Student: The target is bacterial large ribosomal subunit protein uL13: MKTFTATPETVTRDWFVVDADGKTLGRIATEIALRLRGKHKPEYTPHVDTGDYIIVINAEKVTVTGNKAQGKTYYSHSGFPGGIKQISFEKLQAHKPEMIIEKAVKGMLPKGPLGRAMFRKLKVYAGAEHNHAAQQPQVLDI

The starting nanobody, numbered sequentially, is: EVQLVESGGGVVQPGGSLRLSCVASRIDSRMTQMAWYRQTPGNQRDWLATIVGRDVTFRADSVKGRFTVSRDNAKNTVYLQMNSLRPEDTALYYCRDDYRGYWGQGTLVTVSS

Tutor: The structures and effects we discuss come from prediction rather than measurement, and real binding may differ.

Student: What does R54L/T57A in the binder's CDR2 do?

Tutor: It ranks far worse than the start. Arg54 hydrogen-bonds to the target's backbone at Gly107 and Leu109, whereas leucine only grazes Gly107. Ala57 gives up threonine's bonds to the target's Ser76 and pairs with Tyr75 instead, suggesting that the strand slips.

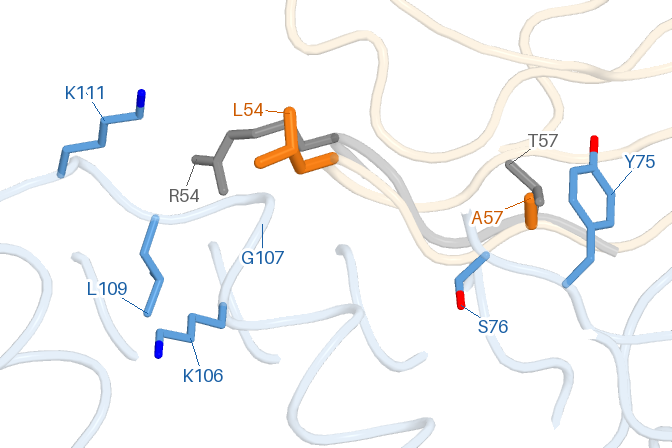
R54L/T57A near the target's Ser76, Gly107 and Leu109, with old side chains gray, new ones orange and target residues blue. These views use one predicted model apiece and draw its polar contacts as dashes; only those that persist from model to model count as bonds in the text.

Student: What about V52L/G53L/V56Y/F58L?

Tutor: Predicted affinity falls sharply, and no reliable complex emerges. In the start, Phe58 lies against the target's Leu25, Val64, Thr73, Tyr75 and Phe89, and Val56 against Tyr75 and Lys103. Shrinking the ring while enlarging nearby CDR2 residues may spoil that fit.

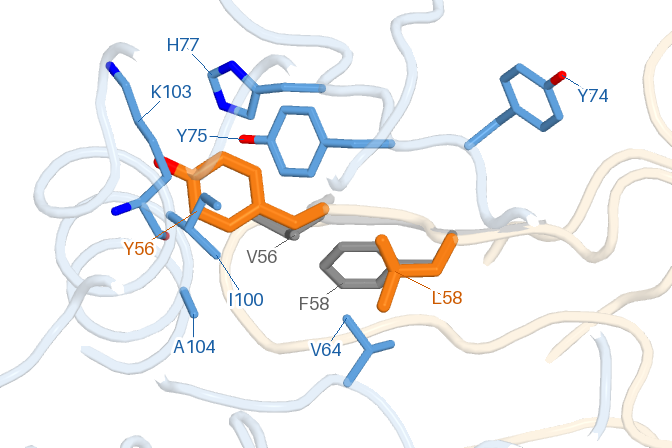
F58L and V56Y laid onto the earlier pose, near the target's Val64, Tyr75 and Lys103.

Student: And D55S/V56Y?

Tutor: The calculation strongly disfavors it, and the binder's placement is uncertain. Asp55 hydrogen-bonds to the target's His77 and Ser78, which the shorter serine might not reach. Tyrosine may also be too bulky for Val56's spot.

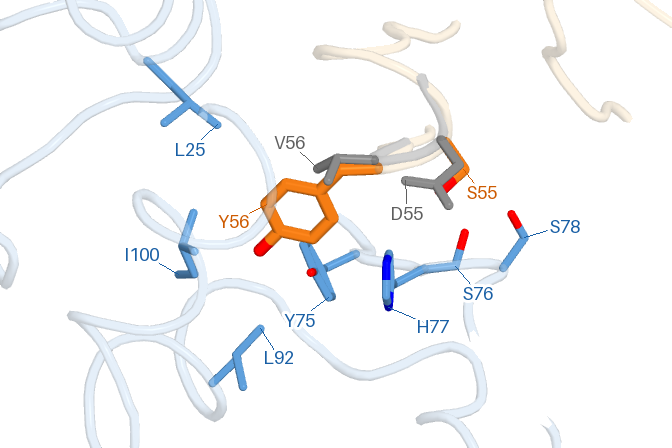
D55S/V56Y overlaid on the earlier pose, beside the target's Tyr75, His77 and Ser78.

Student: How does R30Y/D55Y/T57S/Y99N fare?

Tutor: It ranks better and becomes the current lead. In CDR1, Tyr30 rests on the target's Met108, which arginine hardly reached. Tyr55 makes a backbone bond with the target's Ser78 and lies against Lys106 and Gly107, while Ser57 keeps the backbone pairing with Ser76.

In CDR3, Asn99 gives up tyrosine's bond to the target's Glu31 but bonds to Thr30 and the Gly26 backbone. Added packing and a compact polar group plausibly help, though no single substitution can take the credit.

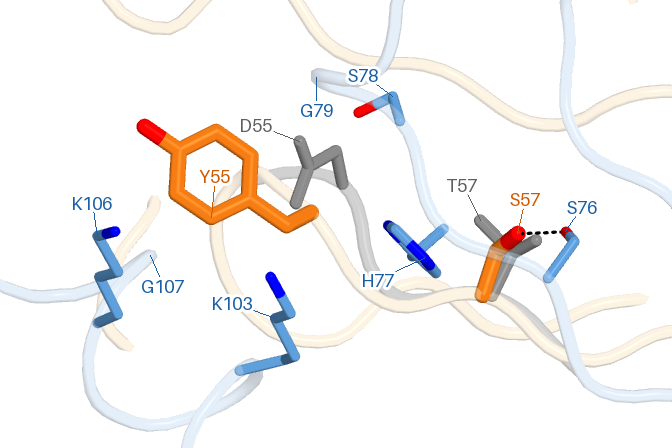
D55Y and T57S with the target's Ser76, Ser78, Lys106 and Gly107.

Student: What happens with R54K/F58S on that lead?

Tutor: It ranks far worse, with no trustworthy pose. Lysine keeps the charge but lacks the guanidinium group that lets arginine donate several hydrogen bonds. Serine would leave Phe58's largely hydrophobic pocket mostly empty.

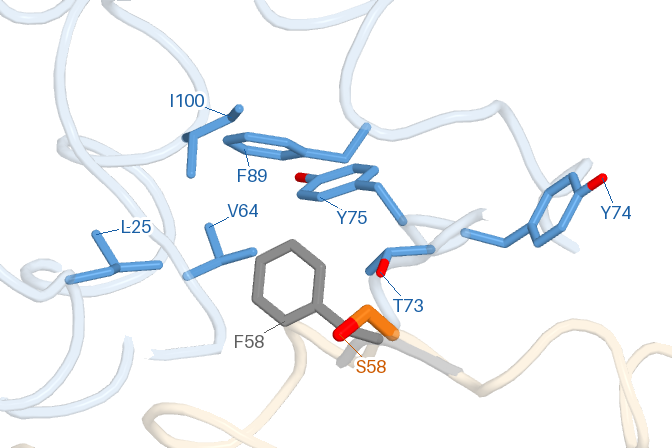
F58S placed on the earlier pose, among the target's Leu25, Val64, Tyr75 and Phe89.

Student: And Y30W/Y55L/S57Y/R59K?

Tutor: Predicted affinity drops steeply, and the docking is unreliable. In the lead, binder residues 55, 57 and 59 pair backbone to backbone with the target's Ser78, Ser76 and Tyr74. Changing their side chains together may disturb this strand pairing, though tryptophan in CDR1 could also contribute.

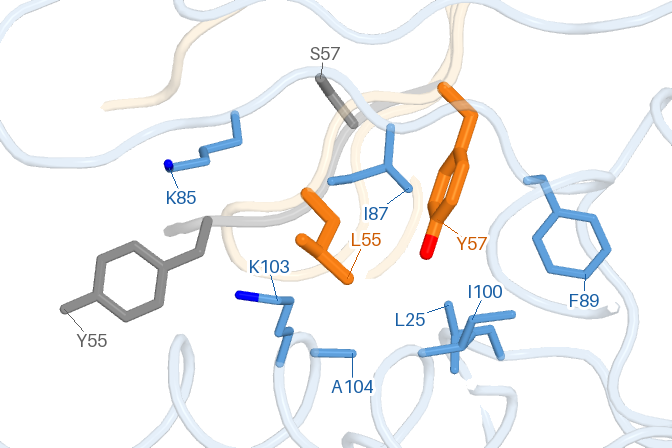
Y55L and S57Y with the target's Leu25, Ile100, Lys103 and Ala104.

Student: What does V52T/F58Y do?

Tutor: It is heavily disfavored, leaving no dependable binding mode. Val52 touches the target's Leu25 and Ala104, and Phe58 also has mostly nonpolar surroundings. Each substitution introduces a hydroxyl, which may be costly to bury without a partner.

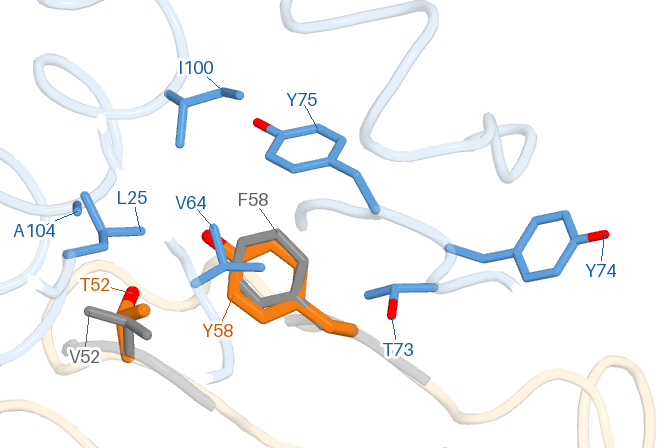
V52T/F58Y superimposed on the earlier pose, near the target's Leu25, Val64 and Ala104.

Student: How about Q33R/N99L?

Tutor: The variant ranks far worse and cannot be placed with confidence. The binder's Gln33 and Asn99 both hydrogen-bond to the target's Gly26 backbone. Leucine's side chain cannot do that, and arginine may be too long, besides bringing positive charge toward the target's Arg27.

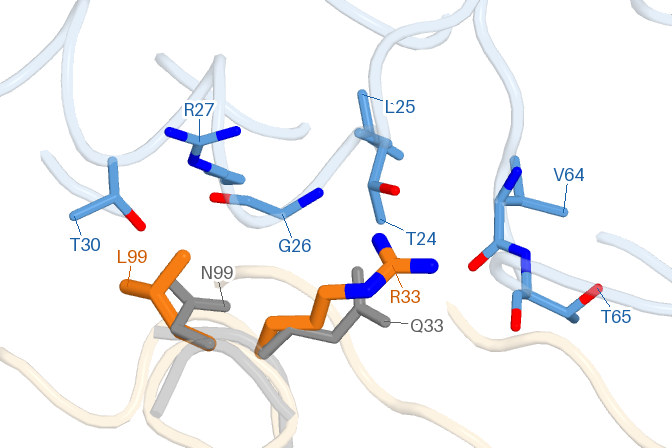
Q33R/N99L set onto the earlier pose, by the target's Gly26, Arg27 and Thr30.

Student: What comes of V52I/R59H?

Tutor: Predicted affinity rises, making this the current lead. Ile52 keeps valine's contacts with the target's Leu25 and Ala104 and also reaches Gly26. His59 preserves arginine's bonds to the target's Tyr74 and Gln86, and the binder's Ser57 gains a bond to the Ser76 backbone. Fuller packing may help, as may less positive charge against a basic target, but the effects cannot be separated.

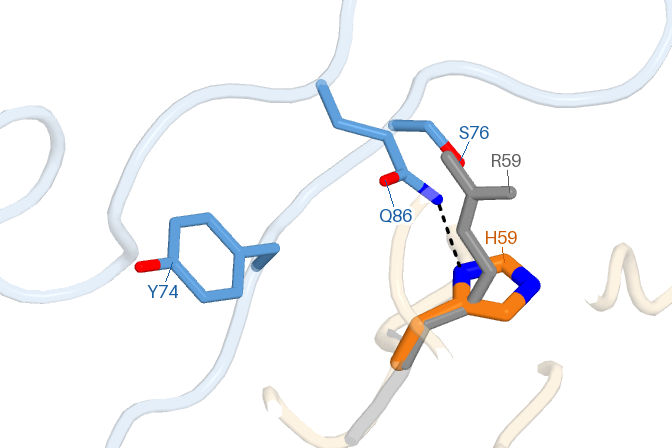
R59H with the target's Tyr74, Ser76 and Gln86.

Student: What about Y30E/G53V/Y55H/S57N from there?

Tutor: The calculation disfavors it by a wide margin. Glu30 loses the target's Met108, while His55 and Asn57 only brush the strand their predecessors bonded to. Val53 gains packing on the target's Gly107 and Met108, but the binder's Arg54 loses its bonds to Gly107, so the added bulk may displace the loop.

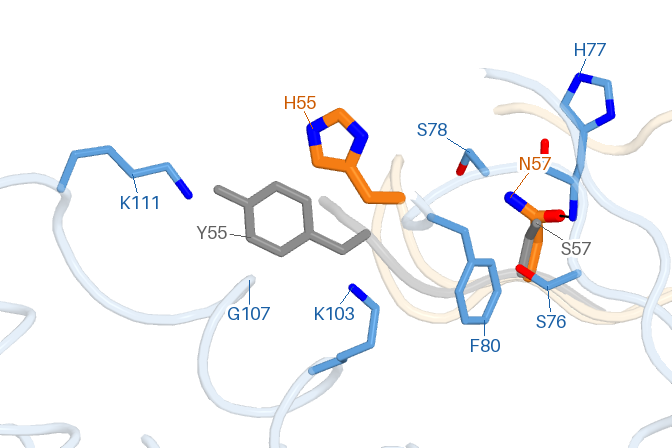
Y55H and S57N near the target's Ser76, His77 and Ser78.

Student: And Y30E/I52L/S57R/F58N?

Tutor: It ranks far below the lead, without a credible pose. Asparagine puts a small polar group in Phe58's pocket, and arginine is much larger than the serine bonded to the target's Ser76. Either could be disruptive, as could losing Tyr30's ring or reshaping Ile52.

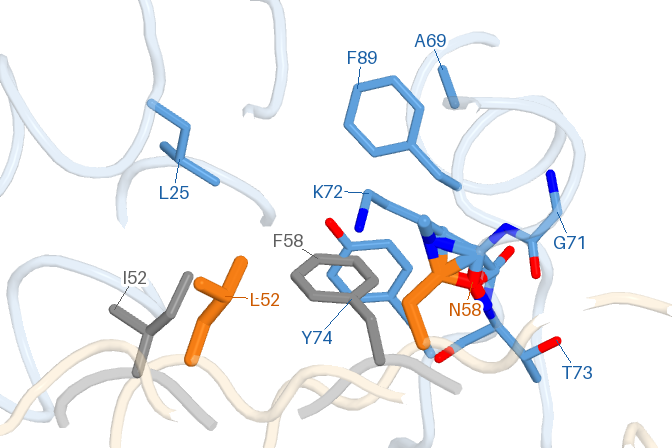
F58N and I52L with the target's Leu25, Thr73, Tyr74 and Phe89.

Student: How does R54T/F58W do?

Tutor: There is a large fall in predicted affinity. Thr54 loses arginine's bonds to the target's Gly107 and Leu109. Trp58 keeps only the target's Val64 and Thr73, losing Leu25, Tyr75, Phe89 and Ile100, and the binder's His59 no longer pairs with Tyr74. The larger ring probably cannot seat properly.

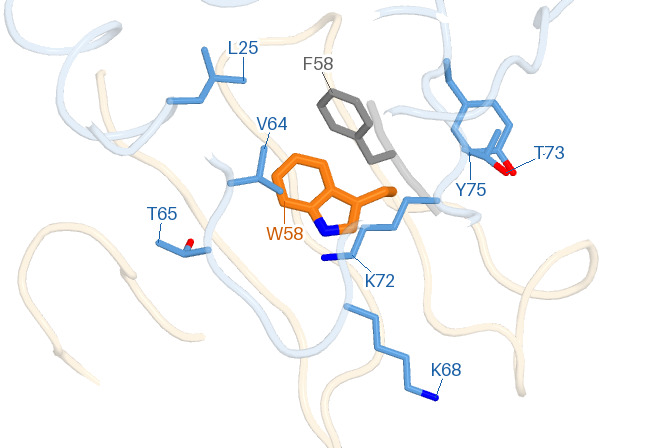
F58W near the target's Leu25, Val64, Thr73 and Tyr75.

Student: What about Y30G/Y55D/H59Y/N99Y?

Tutor: This ranks much worse. Gly30 makes no lasting contact, and Asp55 holds the target's His77 but loses Ser78, Lys106 and Gly107. Tyr59 keeps the backbone pairing but drops the bond to the target's Gln86. Tyr99 trades bonds to the target's Gly26 and Thr30 for one to Glu31, and its added packing apparently cannot offset the combined losses.

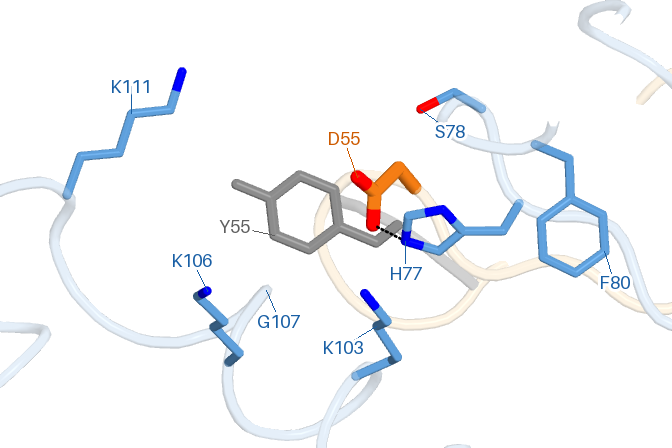
Y55D with the target's His77, Ser78, Lys106 and Gly107.

Student: And Y30D/I51V/V56A/S57M?

Tutor: It is strongly disfavored, and the pose is uncertain. Ile51 has no steady target contact to lose. Alanine would offer less than Val56 to the target's Tyr75, Lys103 and Ala104, methionine lacks Ser57's hydroxyl, and aspartate is a poor partner for the target's Met108. Any of these might matter.

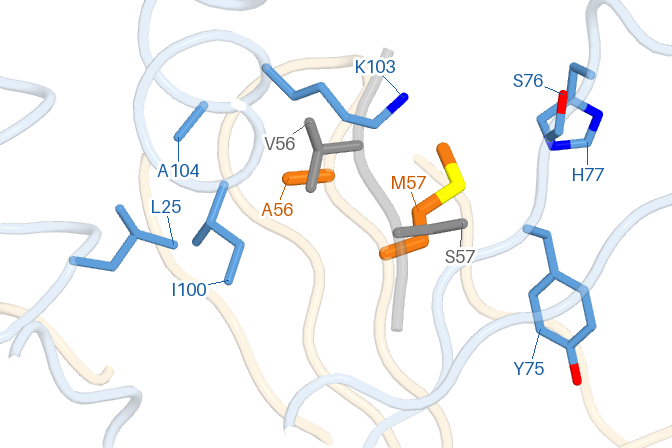
V56A and S57M near the target's Tyr75, Ser76, Lys103 and Ala104.

Student: What does Y30R/Y55D/V56L/H59Y do?

Tutor: Predicted affinity falls a long way. Arg30 forms a salt bridge with the target's Glu31, but the neighboring binder residue, Met31, loses its hold on the target's Thr30, Leu34 and Met108. Asp55 makes only glancing contact, Leu56 loses the target's Lys103, and Tyr59 loses Gln86. The salt bridge seems a poor trade for all that.

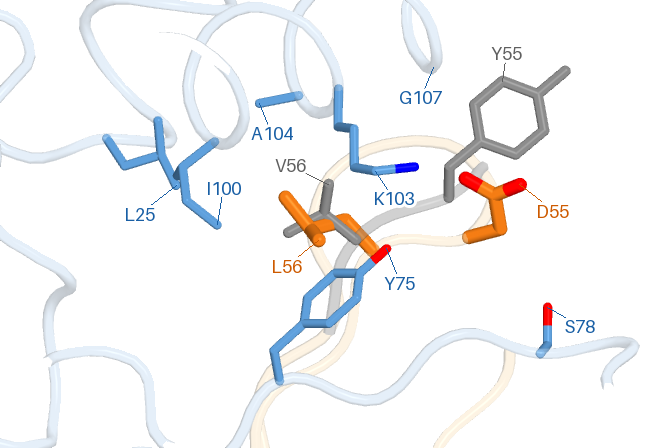
V56L and Y55D near the target's Tyr75, Ser78, Lys103 and Ala104.

Student: Which design is best overall, and what does this target want?

Tutor: The lead from round nine, carrying R30Y/V52I/D55Y/T57S/R59H/Y99N, ranks far better than the start and has a confidently predicted interface: EVQLVESGGGVVQPGGSLRLSCVASRIDSYMTQMAWYRQTPGNQRDWLATIIGRYVSFHADSVKGRFTVSRDNAKNTVYLQMNSLRPEDTALYYCRDDNRGYWGQGTLVTVSS

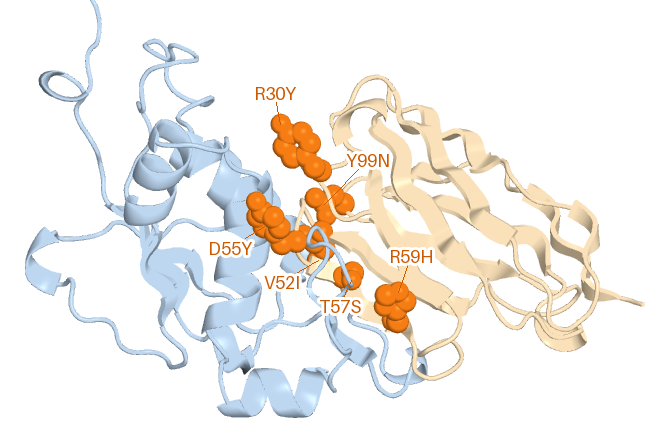
The final complex, with the target pale blue, the binder pale orange and side chains that differ from the start as orange spheres.

Tutor: The predictions favor a CDR2 strand paired with the target's Tyr74, Ser76 and Ser78, carrying a broad ring at 55, a small hydroxyl side chain at 57 and a hydrogen-bonding histidine at 59. Phe58, Ile52 and Val56 supply closely fitted hydrophobic packing, while Arg54 bonds to the target's backbone at Gly107 and Leu109.

Elsewhere, the binder's Tyr30 and Met31 cover the target's Met108, and its Gln33 and Asn99 offer amides to the Gly26 backbone. Framework residues Trp47, Asp61 and Lys64, never varied here, contact the target around Thr73 and Tyr74.

Since every round combines substitutions, the cautions for single positions are inferences. The calculations argue against replacing Phe58 or Arg54, enlarging Gly53, Val56 or Ser57, adding polarity at 52, and giving up the tyrosines at 30 and 55.